The target is an endonuclease from Cohnella.

Target sequence: MPEVKVMLYNMHHGVGSDGKPNLERIVDLVRETGADLIGFNEVDRFFSRRSGYADQFGWFCEQLQLQCAFGASITRKKGDVIREYGNALFSRFPILSHRNHGLRSRRLAVSEPRALLEAEIDLGNTGTAKIFLTHLSVVPLLRRIQSSLIAERLKRESGSVILMGDMNMTPGSGTWRGFSEILTDTVRAVRDTPLFTFPSIVPLTQKDYIFTSSSIRIENVAALSDYRYTSDHLPLLATLRL

Starting minibinder: GDDLYLEYDADMFYDYDDDDTPAEASEKMVKKFLEMVKKILKFGKKNPLITPKETLELLPGLLEDFVRKYRDMVNAYQ

Modelled complex:
Amino acid sequence: MPEVKVMLYNMHHGVGSDGKPNLERIVDLVRETGADLIGFNEVDRFFSRRSGYADQFGWFCEQLQLQCAFGASITRKKGDVIREYGNALFSRFPILSHRNHGLRSRRLAVSEPRALLEAEIDLGNTGTAKIFLTHLSVVPLLRRIQSSLIAERLKRESGSVILMGDMNMTPGSGTWRGFSEILTDTVRAVRDTPLFTFPSIVPLTQKDYIFTSSSIRIENVAALSDYRYTSDHLPLLATLRL
Amino acid sequence: GDDLYLEYDADMFYDYDDDDTPAEASEKMVKKFLEMVKKILKFGKKNPLITPKETLELLPGLLEDFVRKYRDMVNAYQ
Repeated sequence: MPEVKVMLYNMHHGVGSDGKPNLERIVDLVRETGADLIGFNEVDRFFSRRSGYADQFGWFCEQLQLQCAFGASITRKKGDVIREYGNALFSRFPILSHRNHGLRSRRLAVSEPRALLEAEIDLGNTGTAKIFLTHLSVVPLLRRIQSSLIAERLKRESGSVILMGDMNMTPGSGTWRGFSEILTDTVRAVRDTPLFTFPSIVPLTQKDYIFTSSSIRIENVAALSDYRYTSDHLPLLATLRL
Repeated sequence: GDDLYLEYDADMFYDYDDDDTPAEASEKMVKKFLEMVKKILKFGKKNPLITPKETLELLPGLLEDFVRKYRDMVNAYQ
């Protein structure tokens, strides 16, 4: 079973402790870790002044030279310009297909819309895996709705699955328990205590998670504390056997 | 059933124009945030979905998120 390094990183549209967007240090981080599969939350595409209206997704596609997929959480049209913000997946493995799901409920939309980016990757002789990347609401009511939609989607899967994202939850919470009925929390599989990921300067909570189906062996998981200045989250890196 | 709607305005936290001064951008963002809070409280009076207990669980997260976005706005004008 080949080793696969999976990175999850809420990159905060490139803004670190210096208050300025800088994508080069994030590319350096990805290269230094040797990640094979990367999920970014908070990626801007022409989105706003906060990121200098950069196409961060397109730039990472060029720099990383990996297969890439984007899933917008927010799409705004300003004349002929489409401004987007969302989730991005980068893969050393071929991406056979990808699809973006809105996690919208018509009951209460008091916070930022969220999405689930789904991709199928080709692992060659070991088959395929389904990758799900999301960023859940800070509002518990909305997070419960969003996680329920994700859980319902996951129940249709029978193969190798990776679900990752900034879940904005704590270990043992209702949302965590809901996902844990279907998948394995990689951190809980290898240790008894959380890996704190937020805030990156002085980590006090775990907001970022990588869950896997039982078919995937979990070798190691780490919060990369050497990279505390490149975002307001730490990267989470899992070493898996697919 | 009755679906109850509070539509998220994507421009609430991200539409600070290049022509705005920092003070103008700040005023727009704070005003929109306060209007959102007022709408949530009014919505909760009409609907059991938003109880005082749920409001307590809701506001700290929204405030933290607002401060994070407000910092992004301030940084964008530096």

All structures and effects on binding described here were computed, and none was observed experimentally.

## D11E and N75L

Mutating the binder with D11E and N75L left predicted binding about the same, and the starting design was kept. D11 in binder helix 1 had formed a salt bridge with target R76, and N75 in helix 3 had rested against target G19. Both replacements only grazed those partners, suggesting that neither contact was essential.

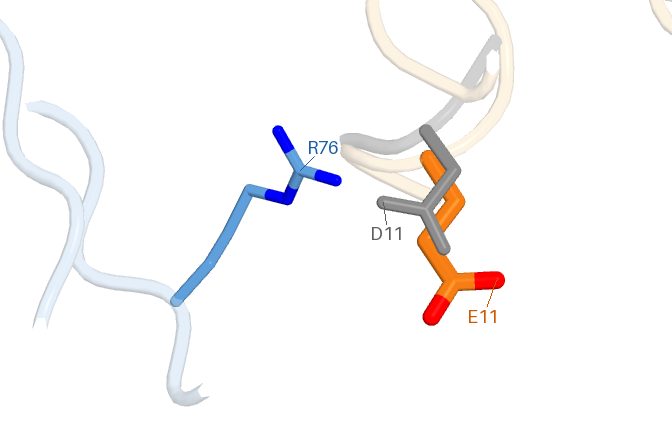
D11E beside target R76, with the old side chain in gray, the new one in orange and the target in blue. Here and below, any dashes link polar atoms that lie close in one sampled model; the text counts only contacts that most of the models share.

## I40M and D72L

The I40M/D72L mutant was a far poorer predicted binder than the start. Binder I40, in helix 2, had leaned on target V110, while D72 in helix 3 had hydrogen-bonded to target H12 and H13. A leucine side chain cannot make those bonds, which may account for the loss, but the mutant could not be placed reliably and either mutation could be responsible.

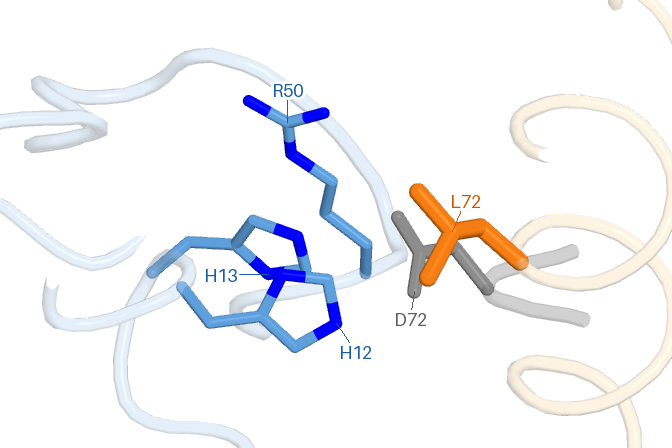
D72L with target H12, H13 and R50.

## F43L and D72E

Together, F43L and D72E were computed to be unfavorable. Binder L43, in helix 2, picked up a contact with target A109. Binder E72 still touched target H13 but traded the hydrogen bonds to both histidines for a salt bridge with target R50. Since the charge was conserved, the shorter reach of aspartate may be what suits the histidines.

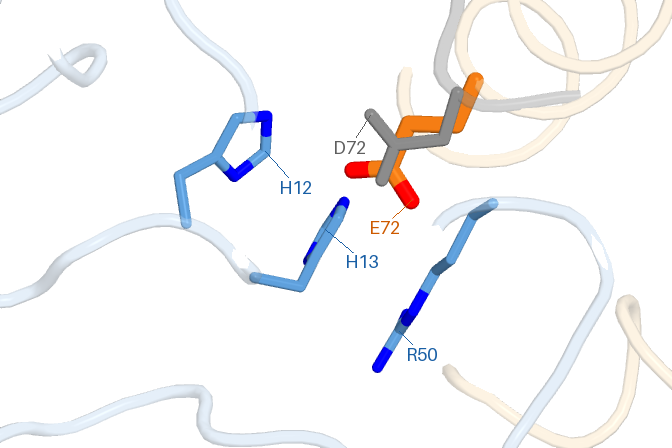
D72E among target H12, H13 and R50.

## Y14D and A76W

Combining Y14D with A76W gave a much poorer predicted binder, for which no trustworthy complex emerged. Y14 in binder helix 1 had lain against target F47 and R50 and hydrogen-bonded to target E112. A76 in helix 3 had met target R49 through close contact and a backbone hydrogen bond. Losing the aromatic ring and crowding a small site are both plausible causes.

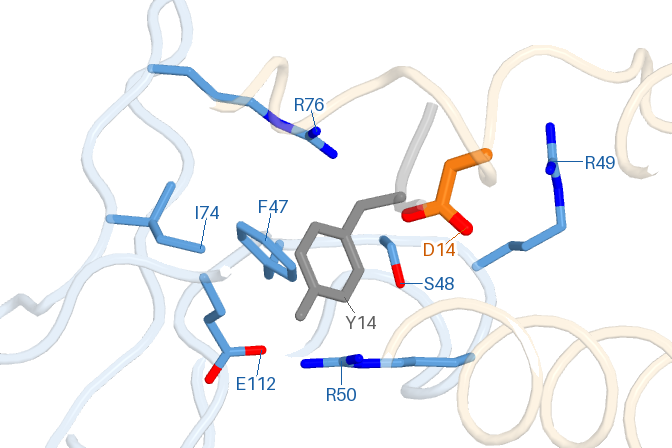
Y14D surrounded by target F47, S48, R49, R50, I74, R76 and E112.

## D11S and D72G

D11S with D72G was also computed to be unfavorable, so the start remained the best design so far. Binder S11 touched target I74 and R76 without the salt bridge, and G72 had no lasting target contact. Because the R76 bridge had been given up earlier at no evident cost, losing the histidine bonds seems the likelier cause. Glycine may also have weakened the helix.

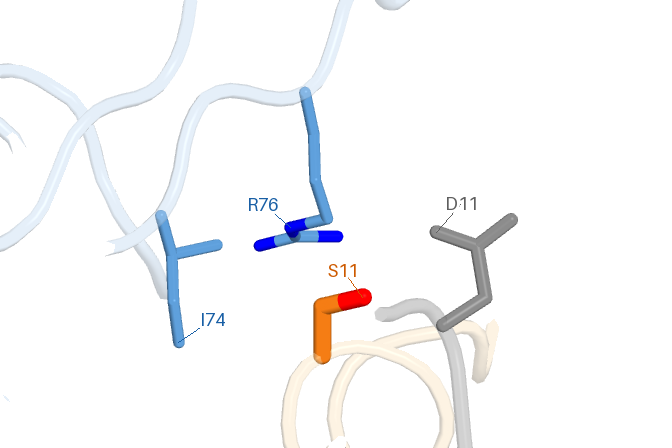
D11S near target I74 and R76, with the old binder overlaid on the new pose.

## P60A and K69Q

The P60A/K69Q mutant was a better predicted binder and became the best design so far. Both sites are in binder helix 3. Position 60 made no consistent target contact either way, and Q69 gave up a salt bridge with target E112, so the local contacts do not explain the gain. Removing proline may have regularized the helix. Elsewhere, binder Y8 reached target V139, binder D9 paired with target R76, and binder N47 hydrogen-bonded to the backbone of target L108.

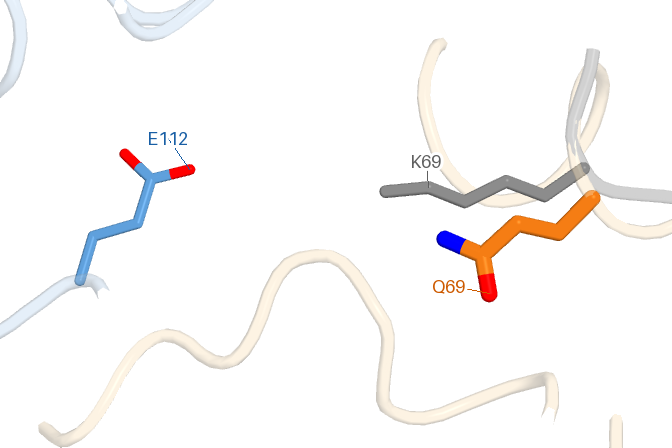
K69Q and target E112.

## Y8I and L58Y

On this new background, Y8I and L58Y made a poorer predicted binder. Y8, in the binder's N-terminal loop, had nestled against target E112, V139 and L142. Isoleucine kept the backbone hydrogen bond to target S111 but lost that packing. Y58 in binder helix 3 retained target V139 and L142 and added V110. The contacts point toward position 8, although a hydroxyl on this nonpolar patch could also carry a cost.

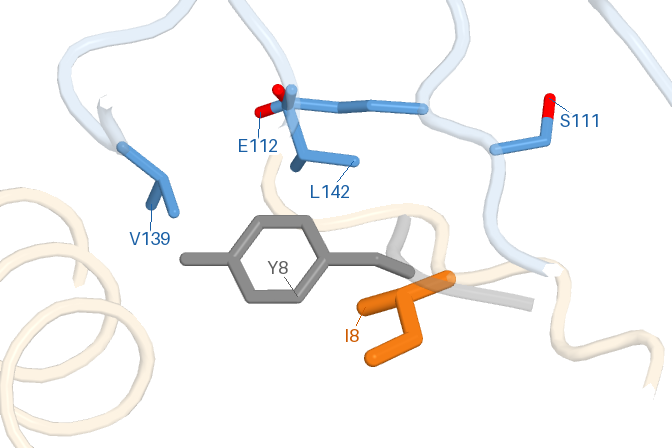
Y8I with target S111, E112, V139 and L142.

## Y8E and F43V

Pairing Y8E with F43V was computed to be unfavorable. Binder E8 held none of the tyrosine's contacts, and binder L6 lost its backbone bond to target S111. Binder F43 had covered target A109 and V110 in the best design so far, whereas valine only brushed V110. Both mutations removed aromatic surface, probably loosening the hold on this target loop.

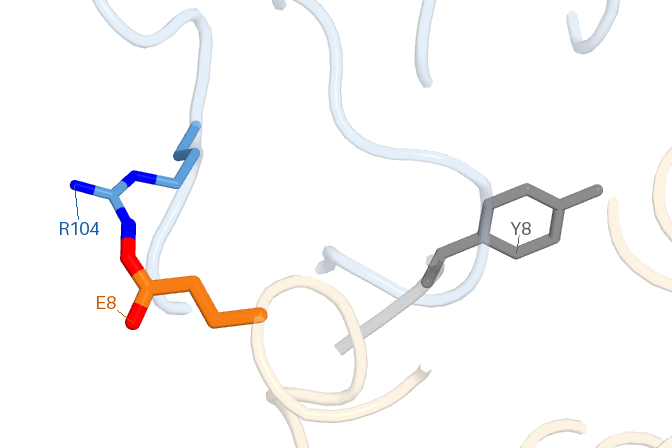
Y8E and target R104, with the old binder superposed on the new pose.

## L6I and E64D

The mutations L6I and E64D yielded a poorer predicted binder. Binder L6 had paired its backbone with target A109 and S111, but isoleucine kept only the A109 bond, perhaps because its β-branch constrained the loop. In helix 3, D64 lost the salt bridge to target K207 and most of the contact with target V138. Binder R68 and D72 also lost their hydrogen bonds to target H12.

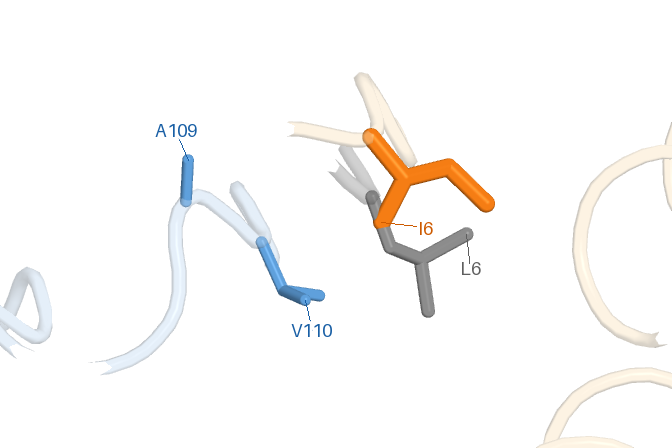
L6I alongside target A109 and V110.

## D15E and E54R

D15E and E54R were computed to be roughly neutral and were not carried forward. Binder loop position 15 had no persistent partner before or after. In helix 3, R54 still touched target L141 but replaced a salt bridge to target R144 with a like-charge approach. A new bridge between binder D11 and target R76 may have helped offset this.

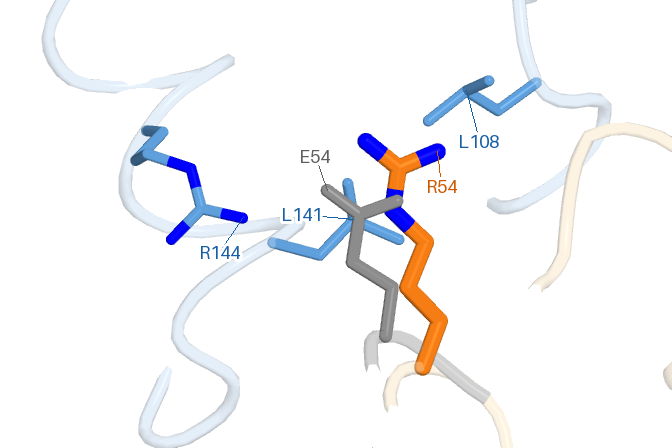
E54R near target L108, L141 and R144.

## Y8K and F43Y

With Y8K and F43Y, the design was a poorer predicted binder. Binder K8 found no stable partner, while Y43 hydrogen-bonded to the backbone of target R107. The binder shifted: its L6 lost both backbone bonds, and its A10 and M12 paired with target S111 instead. This suggests that the original aromatic pair helps set the register of the two backbones.

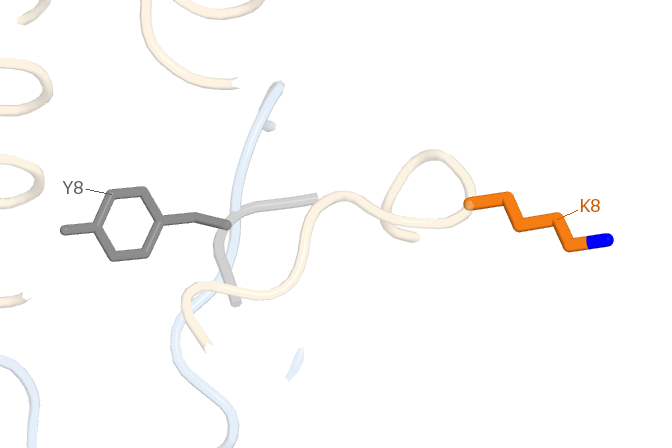
Y8K with the old binder overlaid on the new pose and no target residue near enough to draw.

## Y8E and Y14K

The combination of Y8E and Y14K was computed to be unfavorable. This time binder E8 formed a salt bridge with target R114, but it also lay near the negative charge of target E112. Binder K14 lost the tyrosine's contacts with target F47 and R50 and scarcely reached target R76. The new ion pairing apparently could not compensate for two missing rings.

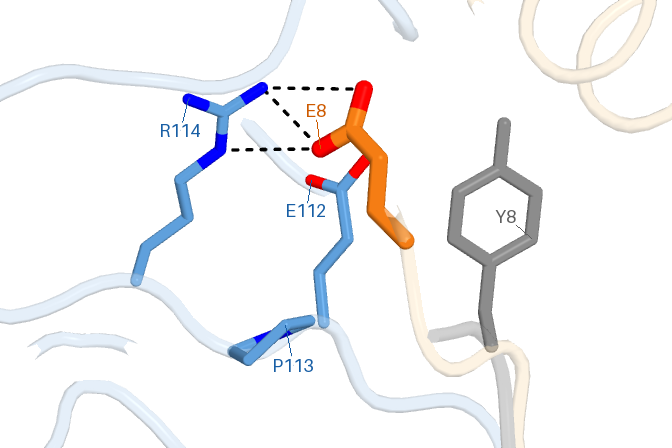
Y8E with target E112, P113 and R114, the old binder superposed on the new pose.

## E7D and L58F

E7D and L58F produced a better predicted binder, and both were carried forward. In the binder's N-terminal loop, D7 hydrogen-bonded to target S111, which glutamate had only skimmed. Binder L58 had contacted target V139 and L142, and phenylalanine extended this to V110 and L141. Fuller coverage of that hydrophobic patch is a plausible explanation, though D7 may have contributed.

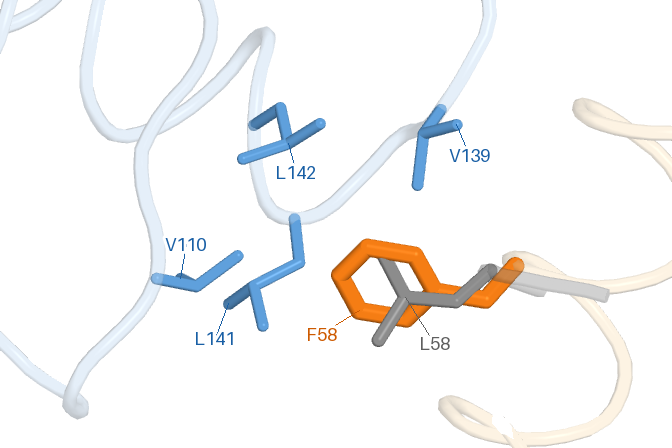
L58F against target V110, V139, L141 and L142.

## L4V and E64Q

Predicted binding was essentially unchanged by L4V and E64Q, and neither was retained. Binder loop position 4 stayed at the fringe of target A109. Binder Q64 lost the salt bridge to target K207 and drew back from target V138. That bridge therefore looks dispensable, and its loss alone is unlikely to explain the L6I/E64D result.

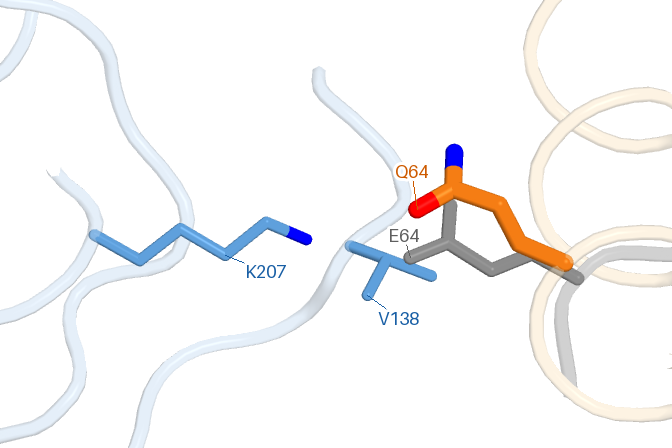
E64Q with target V138 and K207.

## Y8S and R68L

Y8S together with R68L was computed to be strongly unfavorable. R68 in binder helix 3 had formed salt bridges with target E42 and D232 and a hydrogen bond with target H12, none of which leucine can supply. Neither S8 nor L68 maintained a target contact, and the binder moved. The loss exceeded that of the other Y8 mutants, hinting at a substantial role for R68 without isolating it.

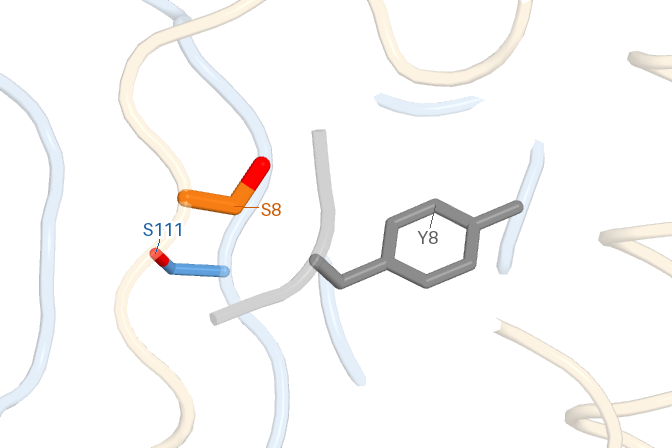
Y8S and target S111, with the old binder overlaid on the new pose.

## L4F and E57R

The L4F/E57R mutant was neither a better nor a poorer predicted binder, so the best design so far stood. Even the larger binder F4 hardly reached target A109. Position 57 in helix 3 rested on target P140 with either charge, consistent with a contact through the aliphatic part of the side chain.

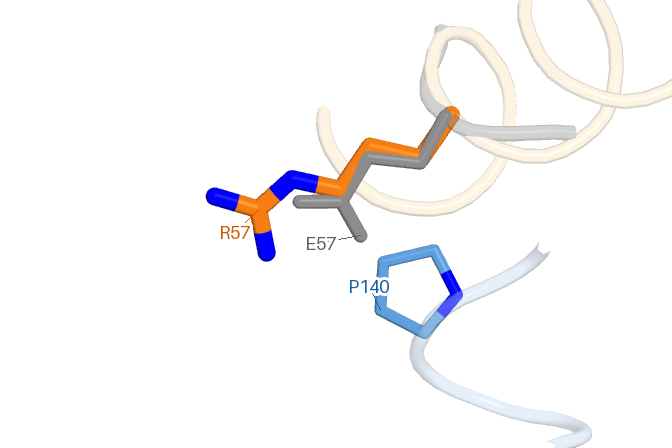
E57R beside target P140.

## D15Y and F58L

Introducing D15Y with the reversion F58L gave a poorer predicted binder. Binder position 15 lost only a marginal contact with target K78. Binder L58, however, kept just target V139, letting go of V110, L141 and L142. This supports the inference that the phenylalanine ring matters, although it again changed alongside another residue.

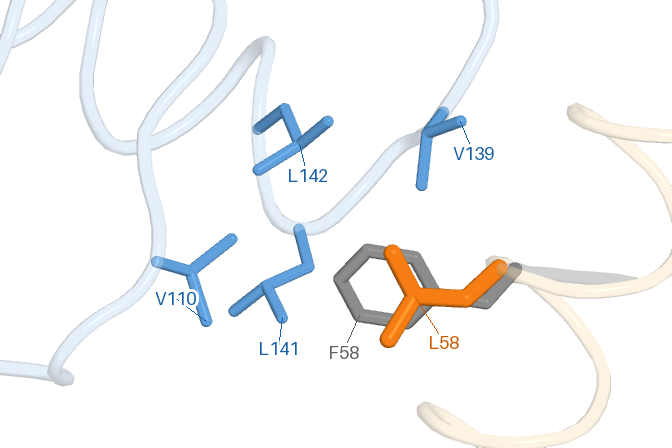
F58L with target V110, V139, L141 and L142.

## D65Q and Q69K

D65Q and Q69K were computed to be favorable, and both were kept. In binder helix 3, Q65 settled against target V138, which aspartate had only grazed; a longer, neutral side chain plausibly suits that nonpolar neighbor. The restored K69 sat near positively charged target R50 without recovering its bridge to target E112, so its contacts suggest no benefit. Binder D7 gained a salt bridge with target R104, and binder D9 a contact with target P113.

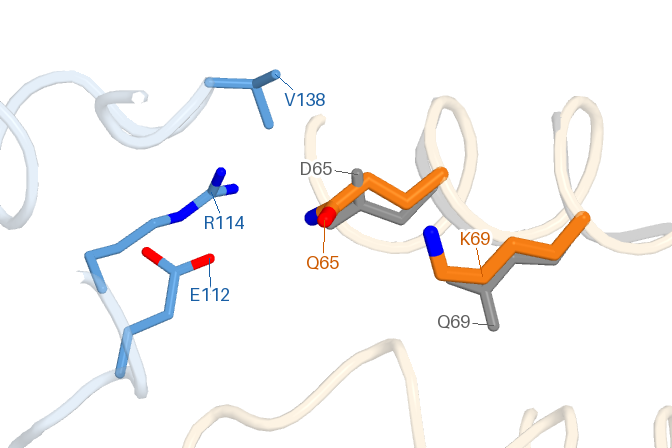
D65Q and Q69K with target E112, R114 and V138.

## What this target wants from a binder

The D65Q/Q69K mutant was the best design overall and a far better predicted binder than the start. It carried E7D, L58F, P60A and D65Q, with position 69 back to lysine.

Final sequence: GDDLYLDYDADMFYDYDDDDTPAEASEKMVKKFLEMVKKILKFGKKNPLITPKETLEFLAGLLEQFVRKYRDMVNAYQ

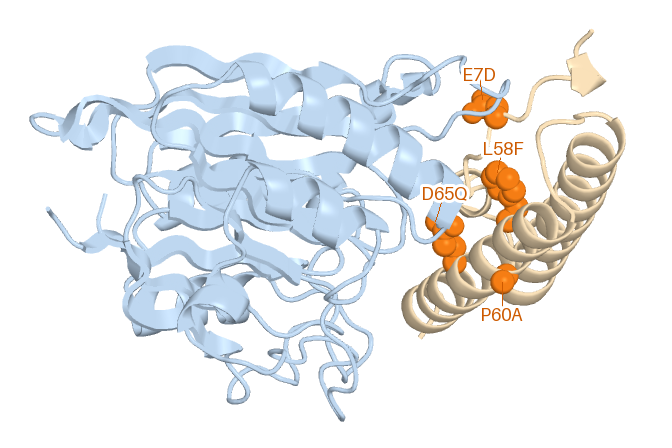
The final complex, with the target in pale blue, the binder in pale orange and side chains that differ from the start as orange spheres.

Because mutations came in pairs, each residue's role remains an inference. The predictions favor a binder loop whose L6 and Y8 pair with the target backbone at A109 and S111. They also favor aromatic side chains on the binder: Y8 and F58 on the hydrophobic patch around target V139 and L142, F43 over target A109 and V110, and Y14 against target R50.

In binder helix 3, they favor arginine at 68 for target E42 and D232, and a short aspartate at 72 for target H12 and H13. More tentatively, they prefer alanine to proline at 60 and neutral glutamine at 65. Binder positions 4, 54 and 57 appeared tolerant, and salt bridges to target R144 and K207 appeared optional.

The predictions argue against replacing Y8 or Y14 with small or charged residues, β-branching at 6 or 8, shrinking F58, making R68 nonpolar, and lengthening or removing the acidic side chain of D72.